A binder for this HPt domain-containing protein from Planctomycetota faces a surface of mixed chemistry. Leucines, methionines and aromatic rings lie along its helices among amides, charged groups and a short loop. Covering the nonpolar groups releases water favorably, but each polar group buried with them needs a new partner.

The target sequence is: MRLLNFEMMTNLQNTEPLTNDNNLNLYATLSIFVTKAPRLMDCIQETIKSENITELEEYAAKLIIFSDNAQLEGFTQRVKNLIIAARENNFHIAEKEVESLRESFEKMTKMVCSAI

The starting design is a 73-residue minibinder that meets the target with its first and third helices: DAELRRLLRLLRRLQRALAGRNEEVRRLIRRQEREIRALFRDRGRTIEEPKRVVTRAIRQLLNYFFAEEEEEQ

A model of the two together, with the target as the first chain:
């Protein structure tokens, strides 16, 4: 079960537009993160294959904005580690990092989407 | 009230999924259960405190998906 529950994610964004800080902080930020991260990780993976550090850092910075907003500090740190590896010209390590990060992301999203 | 039940359901699902990871995660889960039980037993004046505590617990577990990438039990 690797399919994101898009309708459930959309319903969270549309049916719970609460102004309370707690509600907006968890559901809104997590939903945006789960929606945006897959493509950004795809873009990062492409920049690793082309060894384009400039584009890699641009996509990674965008990804970090979303993970920081969701307060997923572990995810943010792993993206930073991926950047460090690429800056050290260790694109092999960077590729392993992004693949592992994607696997962890998919495990997390399965739990979040199916629990709702 | 319905939101709190949804948050608790999510937390319990995360706890079950991660309990096999390692001893550190199991200790965290036991601490979360103690804190939540105490909170509901000695419920304060506001409903927002339970939501905040459960939300924090959820985020702690979500972060374990990313903190240790090769952590298999």

All structures and binding outcomes here are predictions, with no experimental measurement behind them. Each mutant is made from, and compared with, the best design so far, called the baseline.

## Mutant 1: E3A/L10N

In the binder's first helix, E3 has no steady partner, while L10 rests against target A115. E3A/L10N is predicted to weaken binding greatly, and no reliable bound arrangement emerges. A polar amide facing a methyl group is the likelier cause, although the two mutations are not separated.

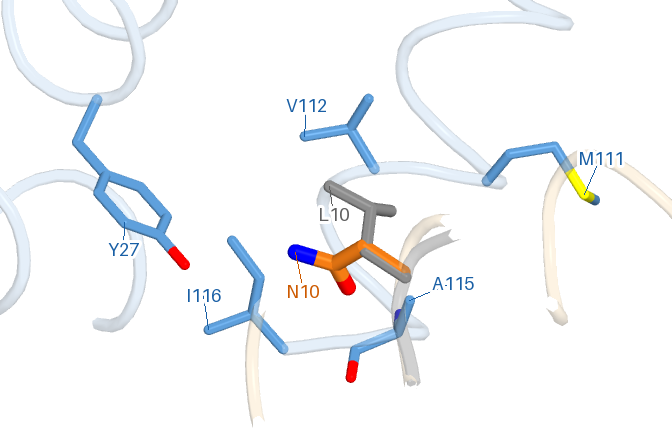
L10N is overlaid on the baseline pose near target Y27, V112 and A115, with the old side chain gray, the new one orange and target residues blue. These views use one predicted model apiece and draw its polar contacts as dashes; the text follows the consensus of the predictions, so the two can differ.

## Mutant 2: R13H/L14E

R13H/L14E replaces an arginine that touches target A115 and hydrogen-bonds to S114, and a leucine that meets target M111. Predicted binding is far weaker, with no dependable placement of the binder. Glutamate probably pays to shed water beside methionine, and histidine may lack arginine's reach.

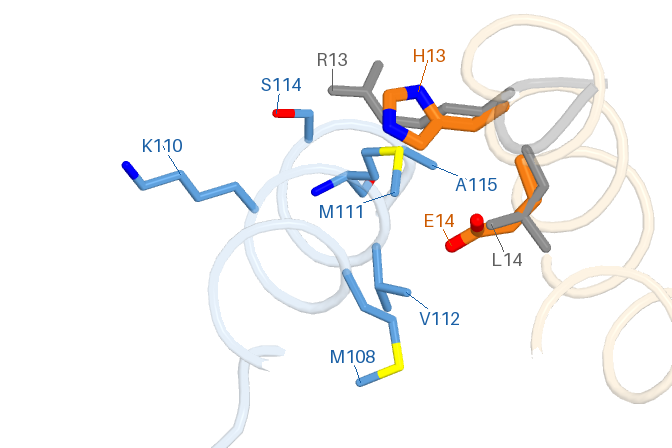
R13H/L14E is shown with target M111, S114 and A115.

## Mutant 3: E3K/F66I

E3K/F66I reverses an unpartnered charge and replaces a third-helix ring lodged among target G74, F75, L101, S104, F105 and M108. The backbone of binder F66 also hydrogen-bonds to target R78. The pair is predicted to weaken binding sharply, leaving the complex ill defined. The smaller, branched isoleucine plausibly cannot fill this largely nonpolar pocket.

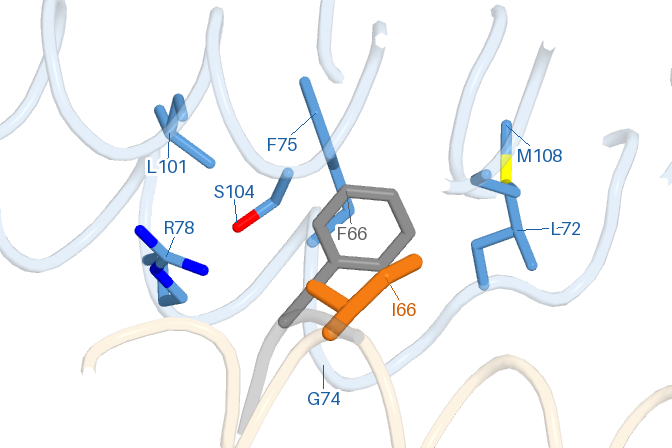
F66I appears among target G74, F75, L101 and M108.

## Mutant 4: L10F/R59Y

Binder L10 touches only target A115, while binder R59 lies against target L26 and Q71, hydrogen-bonding to the latter. L10F/R59Y is predicted to strengthen binding and becomes the baseline.

The binder shifts, and F10 now spans target L26, Y27, V112 and A115. Binder Y59 keeps both of arginine's neighbors but loses the hydrogen bond. Broader nonpolar coverage by F10 is a reasonable explanation, though either ring could contribute.

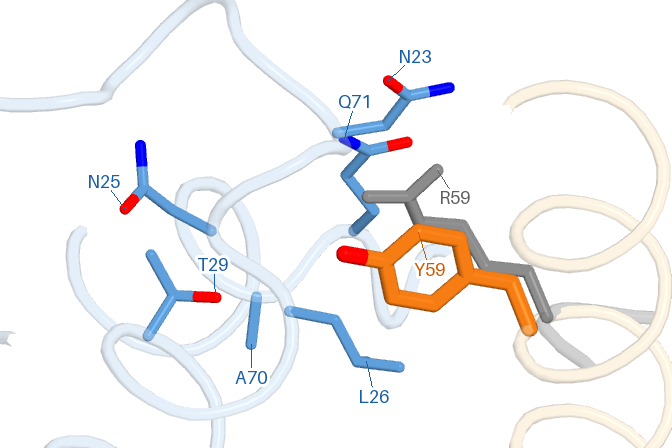
R59Y is drawn beside target L26, T29 and Q71.

## Mutant 5: I58F/F66V

I58F/F66V adds a ring where isoleucine meets target L26 and removes one from the pocket around target F75 and F105. Predicted binding falls steeply, and the binder cannot be placed with confidence. Valine likely leaves much of the pocket empty, and F58 may crowd its surroundings.

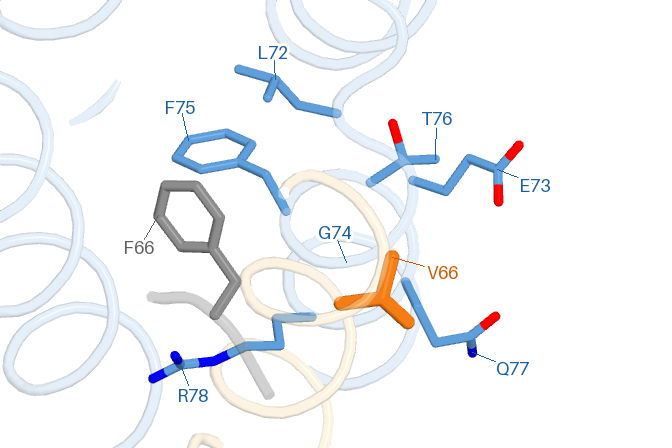
F66V is superimposed on the baseline pose near target L72, G74, F75 and R78.

## Mutant 6: L14M/F66L

Binder L14 now only grazes target M111 and A115, whereas F66 has extensive pocket contacts, including target L72. With L14M/F66L, predicted binding is much weaker and no trustworthy complex results. Both replacements are nonpolar, which suggests that shape matters as well as hydrophobicity: leucine cannot reproduce a flat aromatic face.

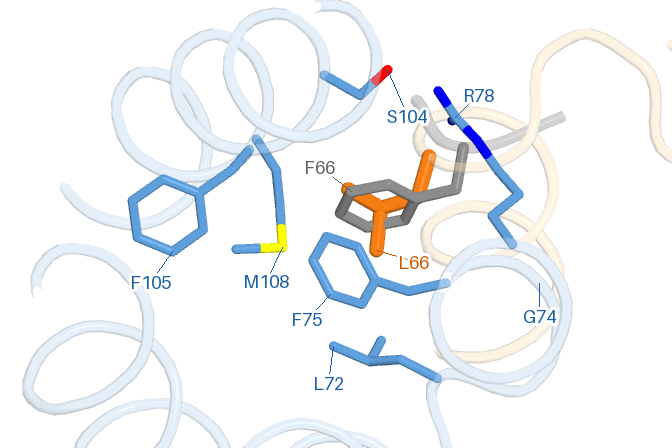
F66L is shown among target F75, F105 and M108.

## Mutant 7: R6Y/F66L

R6Y/F66L combines the same pocket mutation with a change to an arginine that leans on target Y27. It is predicted to weaken binding severely, and the bound geometry is uncertain. A similar loss alongside two different mutations points toward F66L as the cause, without proving it.

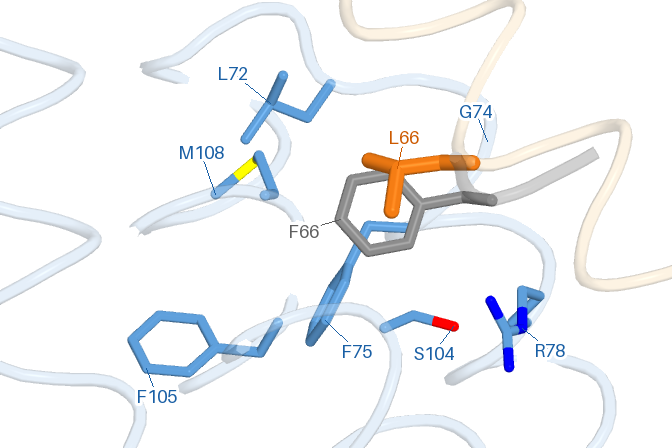
F66L appears with target L72, F75, S104 and F105.

## Mutant 8: R6F/L62Y

R6F/L62Y introduces rings at binder R6, beside target Y27, and binder L62, which nestles among target L30, L72 and M108. Predicted binding is far weaker, and new contacts cannot be assigned reliably. Tyrosine may be too bulky for leucine's niche, where its hydroxyl would also have few polar partners.

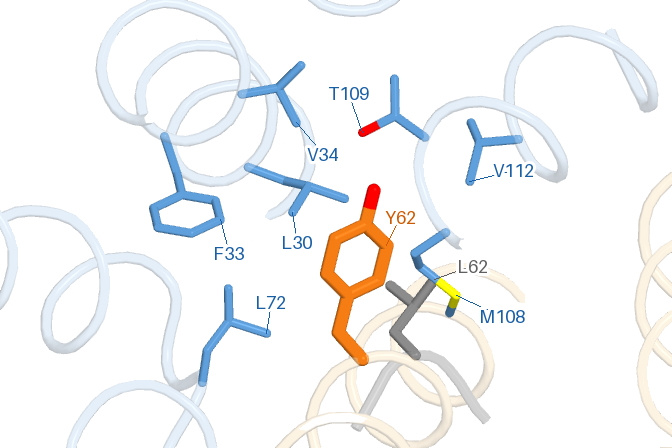
L62Y is drawn with target L30, F33, L72 and M108.

## Mutant 9: I58V/L62V

I58V/L62V trims one carbon from each of two side chains, the first touching target L26 and the second target L30, L72 and M108. The predicted weakening is large, with no well-defined complex. Valine presumably falls short of these surfaces. Together with the tyrosine mutant, this suggests that binder position 62 has a narrow tolerance for size and shape.

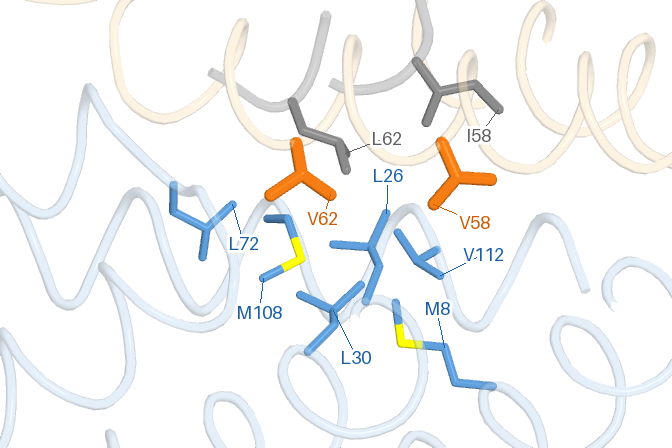
I58V/L62V is shown against target L26, L30, L72 and M108.

## Mutant 10: E3W/Y59N

Binder E3 lacks a lasting contact, and Y59 covers target L26 and Q71. E3W/Y59N is predicted to weaken binding.

In the shifted complex, W3 meets target N23 and Y27, N59 hydrogen-bonds to target Q71, and binder L14 settles onto target M111. The lost tyrosine packing may outweigh these additions, since asparagine lacks the length that lets both arginine and tyrosine reach target L26. The tryptophan could also carry a cost.

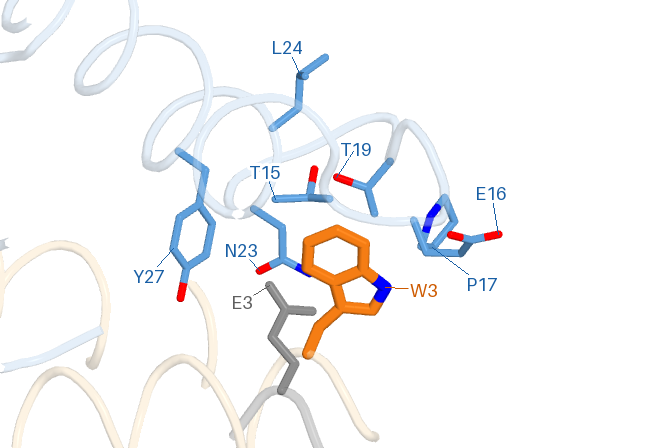
E3W appears near target N23, L24 and Y27.

## Mutant 11: F10M/N63H

F10M/N63H changes the ring spanning target L26, Y27, V112 and A115, along with an asparagine that touches target L72 and hydrogen-bonds to the backbone of target Q71, E73 and G74. Predicted binding drops greatly.

The binder moves, leaving M10 with only target Y27 and A115. H63 touches target G74 without those hydrogen bonds, and binder F66 loses target L101. Histidine probably cannot match the amide's arrangement of donors and acceptor, and reduced coverage by M10 may add to the loss.

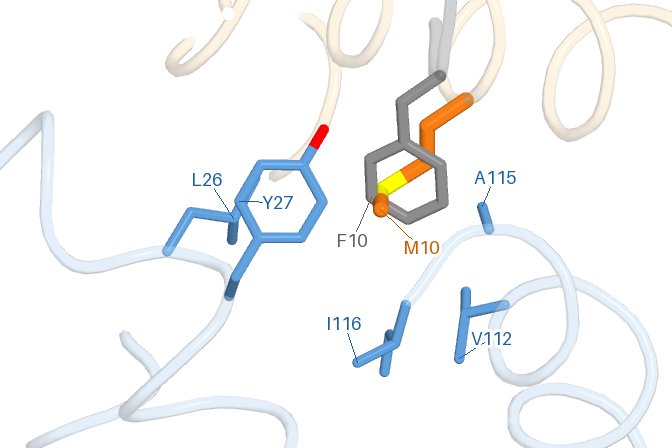
F10M is drawn with target L26, Y27, V112 and A115.

## Mutant 12: F65Y/F66M

Binder F65 lies across target K107, M108 and M111, its backbone hydrogen-bonded to target S104, while F66 fills the adjoining pocket. F65Y/F66M is predicted to weaken binding drastically and yields no credible bound structure. Flexible methionine is likely a poor substitute for a rigid ring, although the added hydroxyl may share the blame.

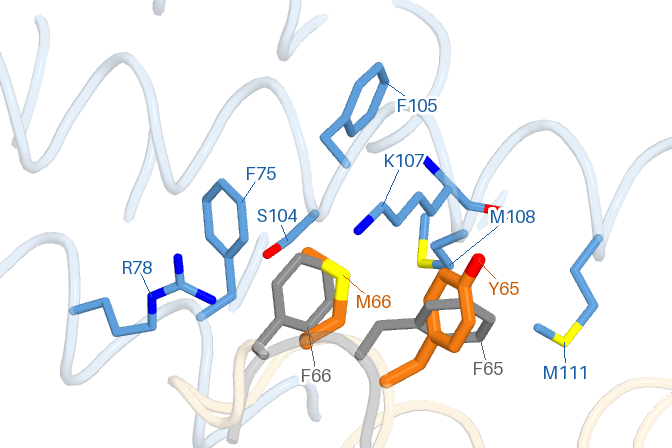
F65Y/F66M is shown with target F75, F105, K107 and M111.

## Mutant 13: R13M/E68P

In the baseline, binder R13 touches target A115 and hydrogen-bonds to its backbone, while E68, in a binder loop, has no steady partner. Predicted binding is stronger with R13M/E68P, and both mutations pass into the baseline.

The binder repositions so that M13 lies against target M111, and binder R6 takes up a hydrogen bond to the target A115 backbone. The gain may come from adding nonpolar contact while keeping that backbone paired. P68 makes no lasting contact, but could help by stiffening the loop.

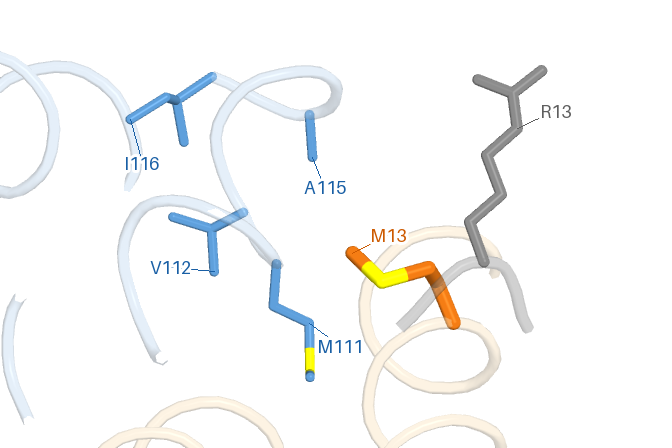
R13M appears beside target M111, V112 and A115.

## Mutant 14: K51Q/E71A

K51Q/E71A neutralizes a third-helix lysine that brushes target N23 and a binder loop glutamate with no regular partner. Predicted binding is essentially unchanged, so the baseline stays. Although the binder shifts, neither new residue engages the target steadily, consistent with peripheral roles.

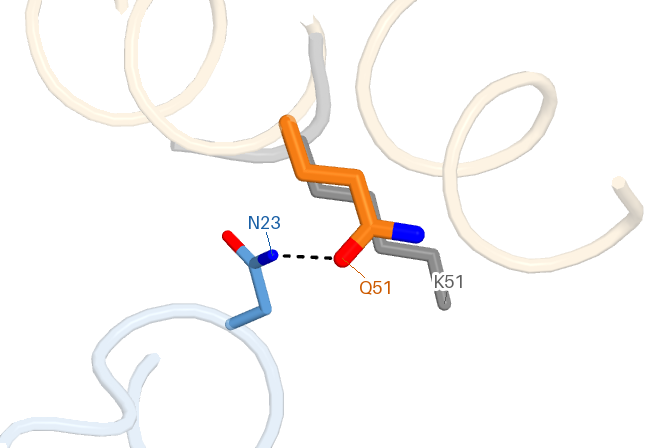
K51Q is drawn with target N23.

## Mutant 15: A2P/K51Q

A2P/K51Q alters the same lysine at the edge of target N23, plus an alanine that has no steady contact near the binder's amino terminus. Binding is predicted to stay about level, and neither mutation is kept. Q51 does hydrogen-bond to target N23 here, but such a bond may merely replace one to water.

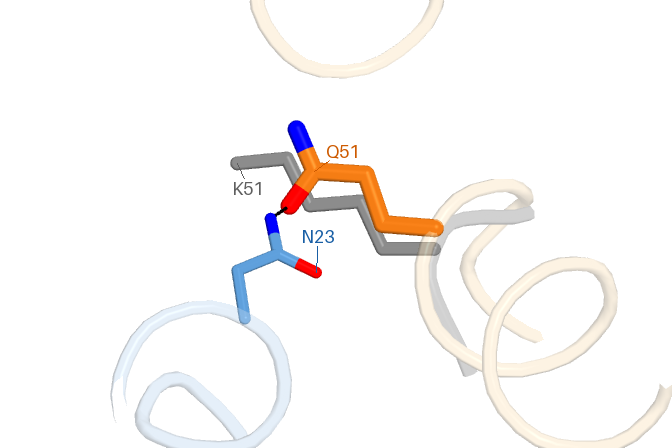
K51Q is shown next to target N23.

## Mutant 16: T55V/Q60E

Binder T55 hydrogen-bonds to target N23 in the baseline, and Q60 has no persistent contact. T55V/Q60E makes predicted binding far weaker.

V55 only skims target L26 in the displaced complex. Binder M13 gains target A115, but R6 loses its bond to that residue and F10 leaves target Y27. Exchanging threonine's hydroxyl for a methyl may remove a bond that aligns the binder. The contacts do not reveal what the new charge contributes.

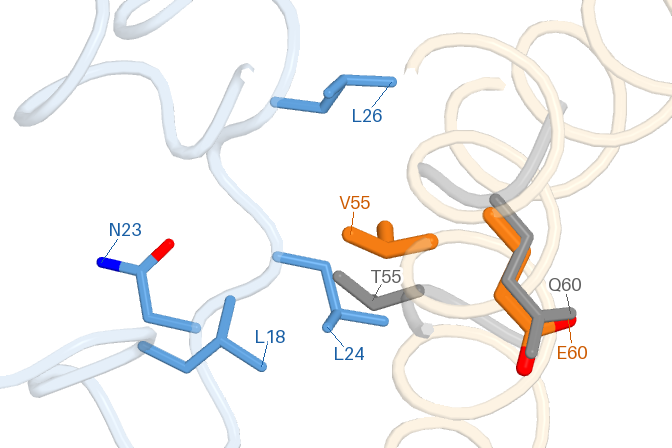
T55V/Q60E appears with target N23, L24 and L26.

## Mutant 17: T55V/E69D

T55V/E69D removes the hydroxyl bonded to target N23 and shortens a loop glutamate that has no steady contact in the baseline. The mutant is predicted to weaken binding.

As the binder shifts, V55 scarcely reaches target N23 and R6 again loses the target A115 backbone, though F66 gains target L72. The recurrence implicates T55V, while the milder loss suggests that the accompanying mutations matter too.

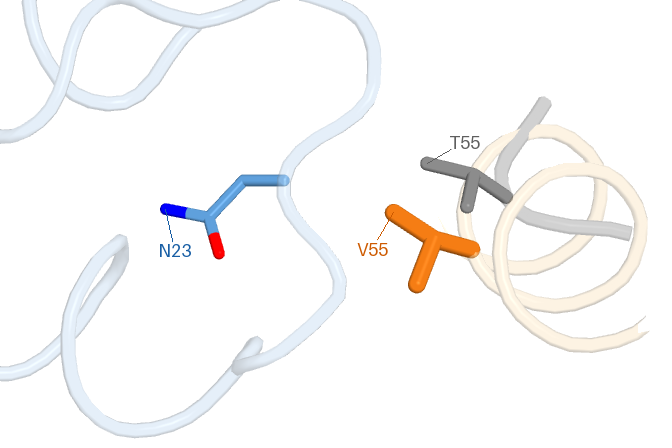
T55V is drawn near target N23.

## What the site asks of a binder

The best design is mutant 13, carrying L10F/R13M/R59Y/E68P. Its predicted binding is far stronger than that of the starting design, and its interface is modelled with confidence.

Its sequence is: DAELRRLLRFLRMLQRALAGRNEEVRRLIRRQEREIRALFRDRGRTIEEPKRVVTRAIYQLLNYFFAPEEEEQ

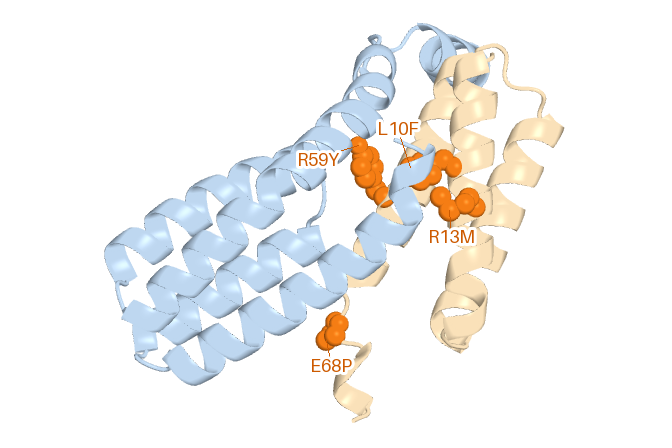
The final complex shows the target in pale blue and the binder in pale orange, with side chains changed from the start as orange spheres.

The predictions favor a closely fitted nonpolar face on the binder's third helix: phenylalanine at 66 in the pocket around target F75 and F105, leucine at 62 against target L72 and M108, and I58 and F65 alongside. They also favor broad rings at binder positions 10 and 59, both reaching target L26, and methionine at 13 against target M111. Polar groups suit places with a definite partner, as binder N63 has in the target backbone at Q71, E73 and G74, T55 in target N23, and R6 in the target A115 backbone.

The models disfavor nonaromatic residues at binder position 66, resizing at 62, polar or charged groups at 10 and 14, and loss of the hydrogen bonds at 55 and 63. Because the mutations come in pairs, each single-position preference remains an inference.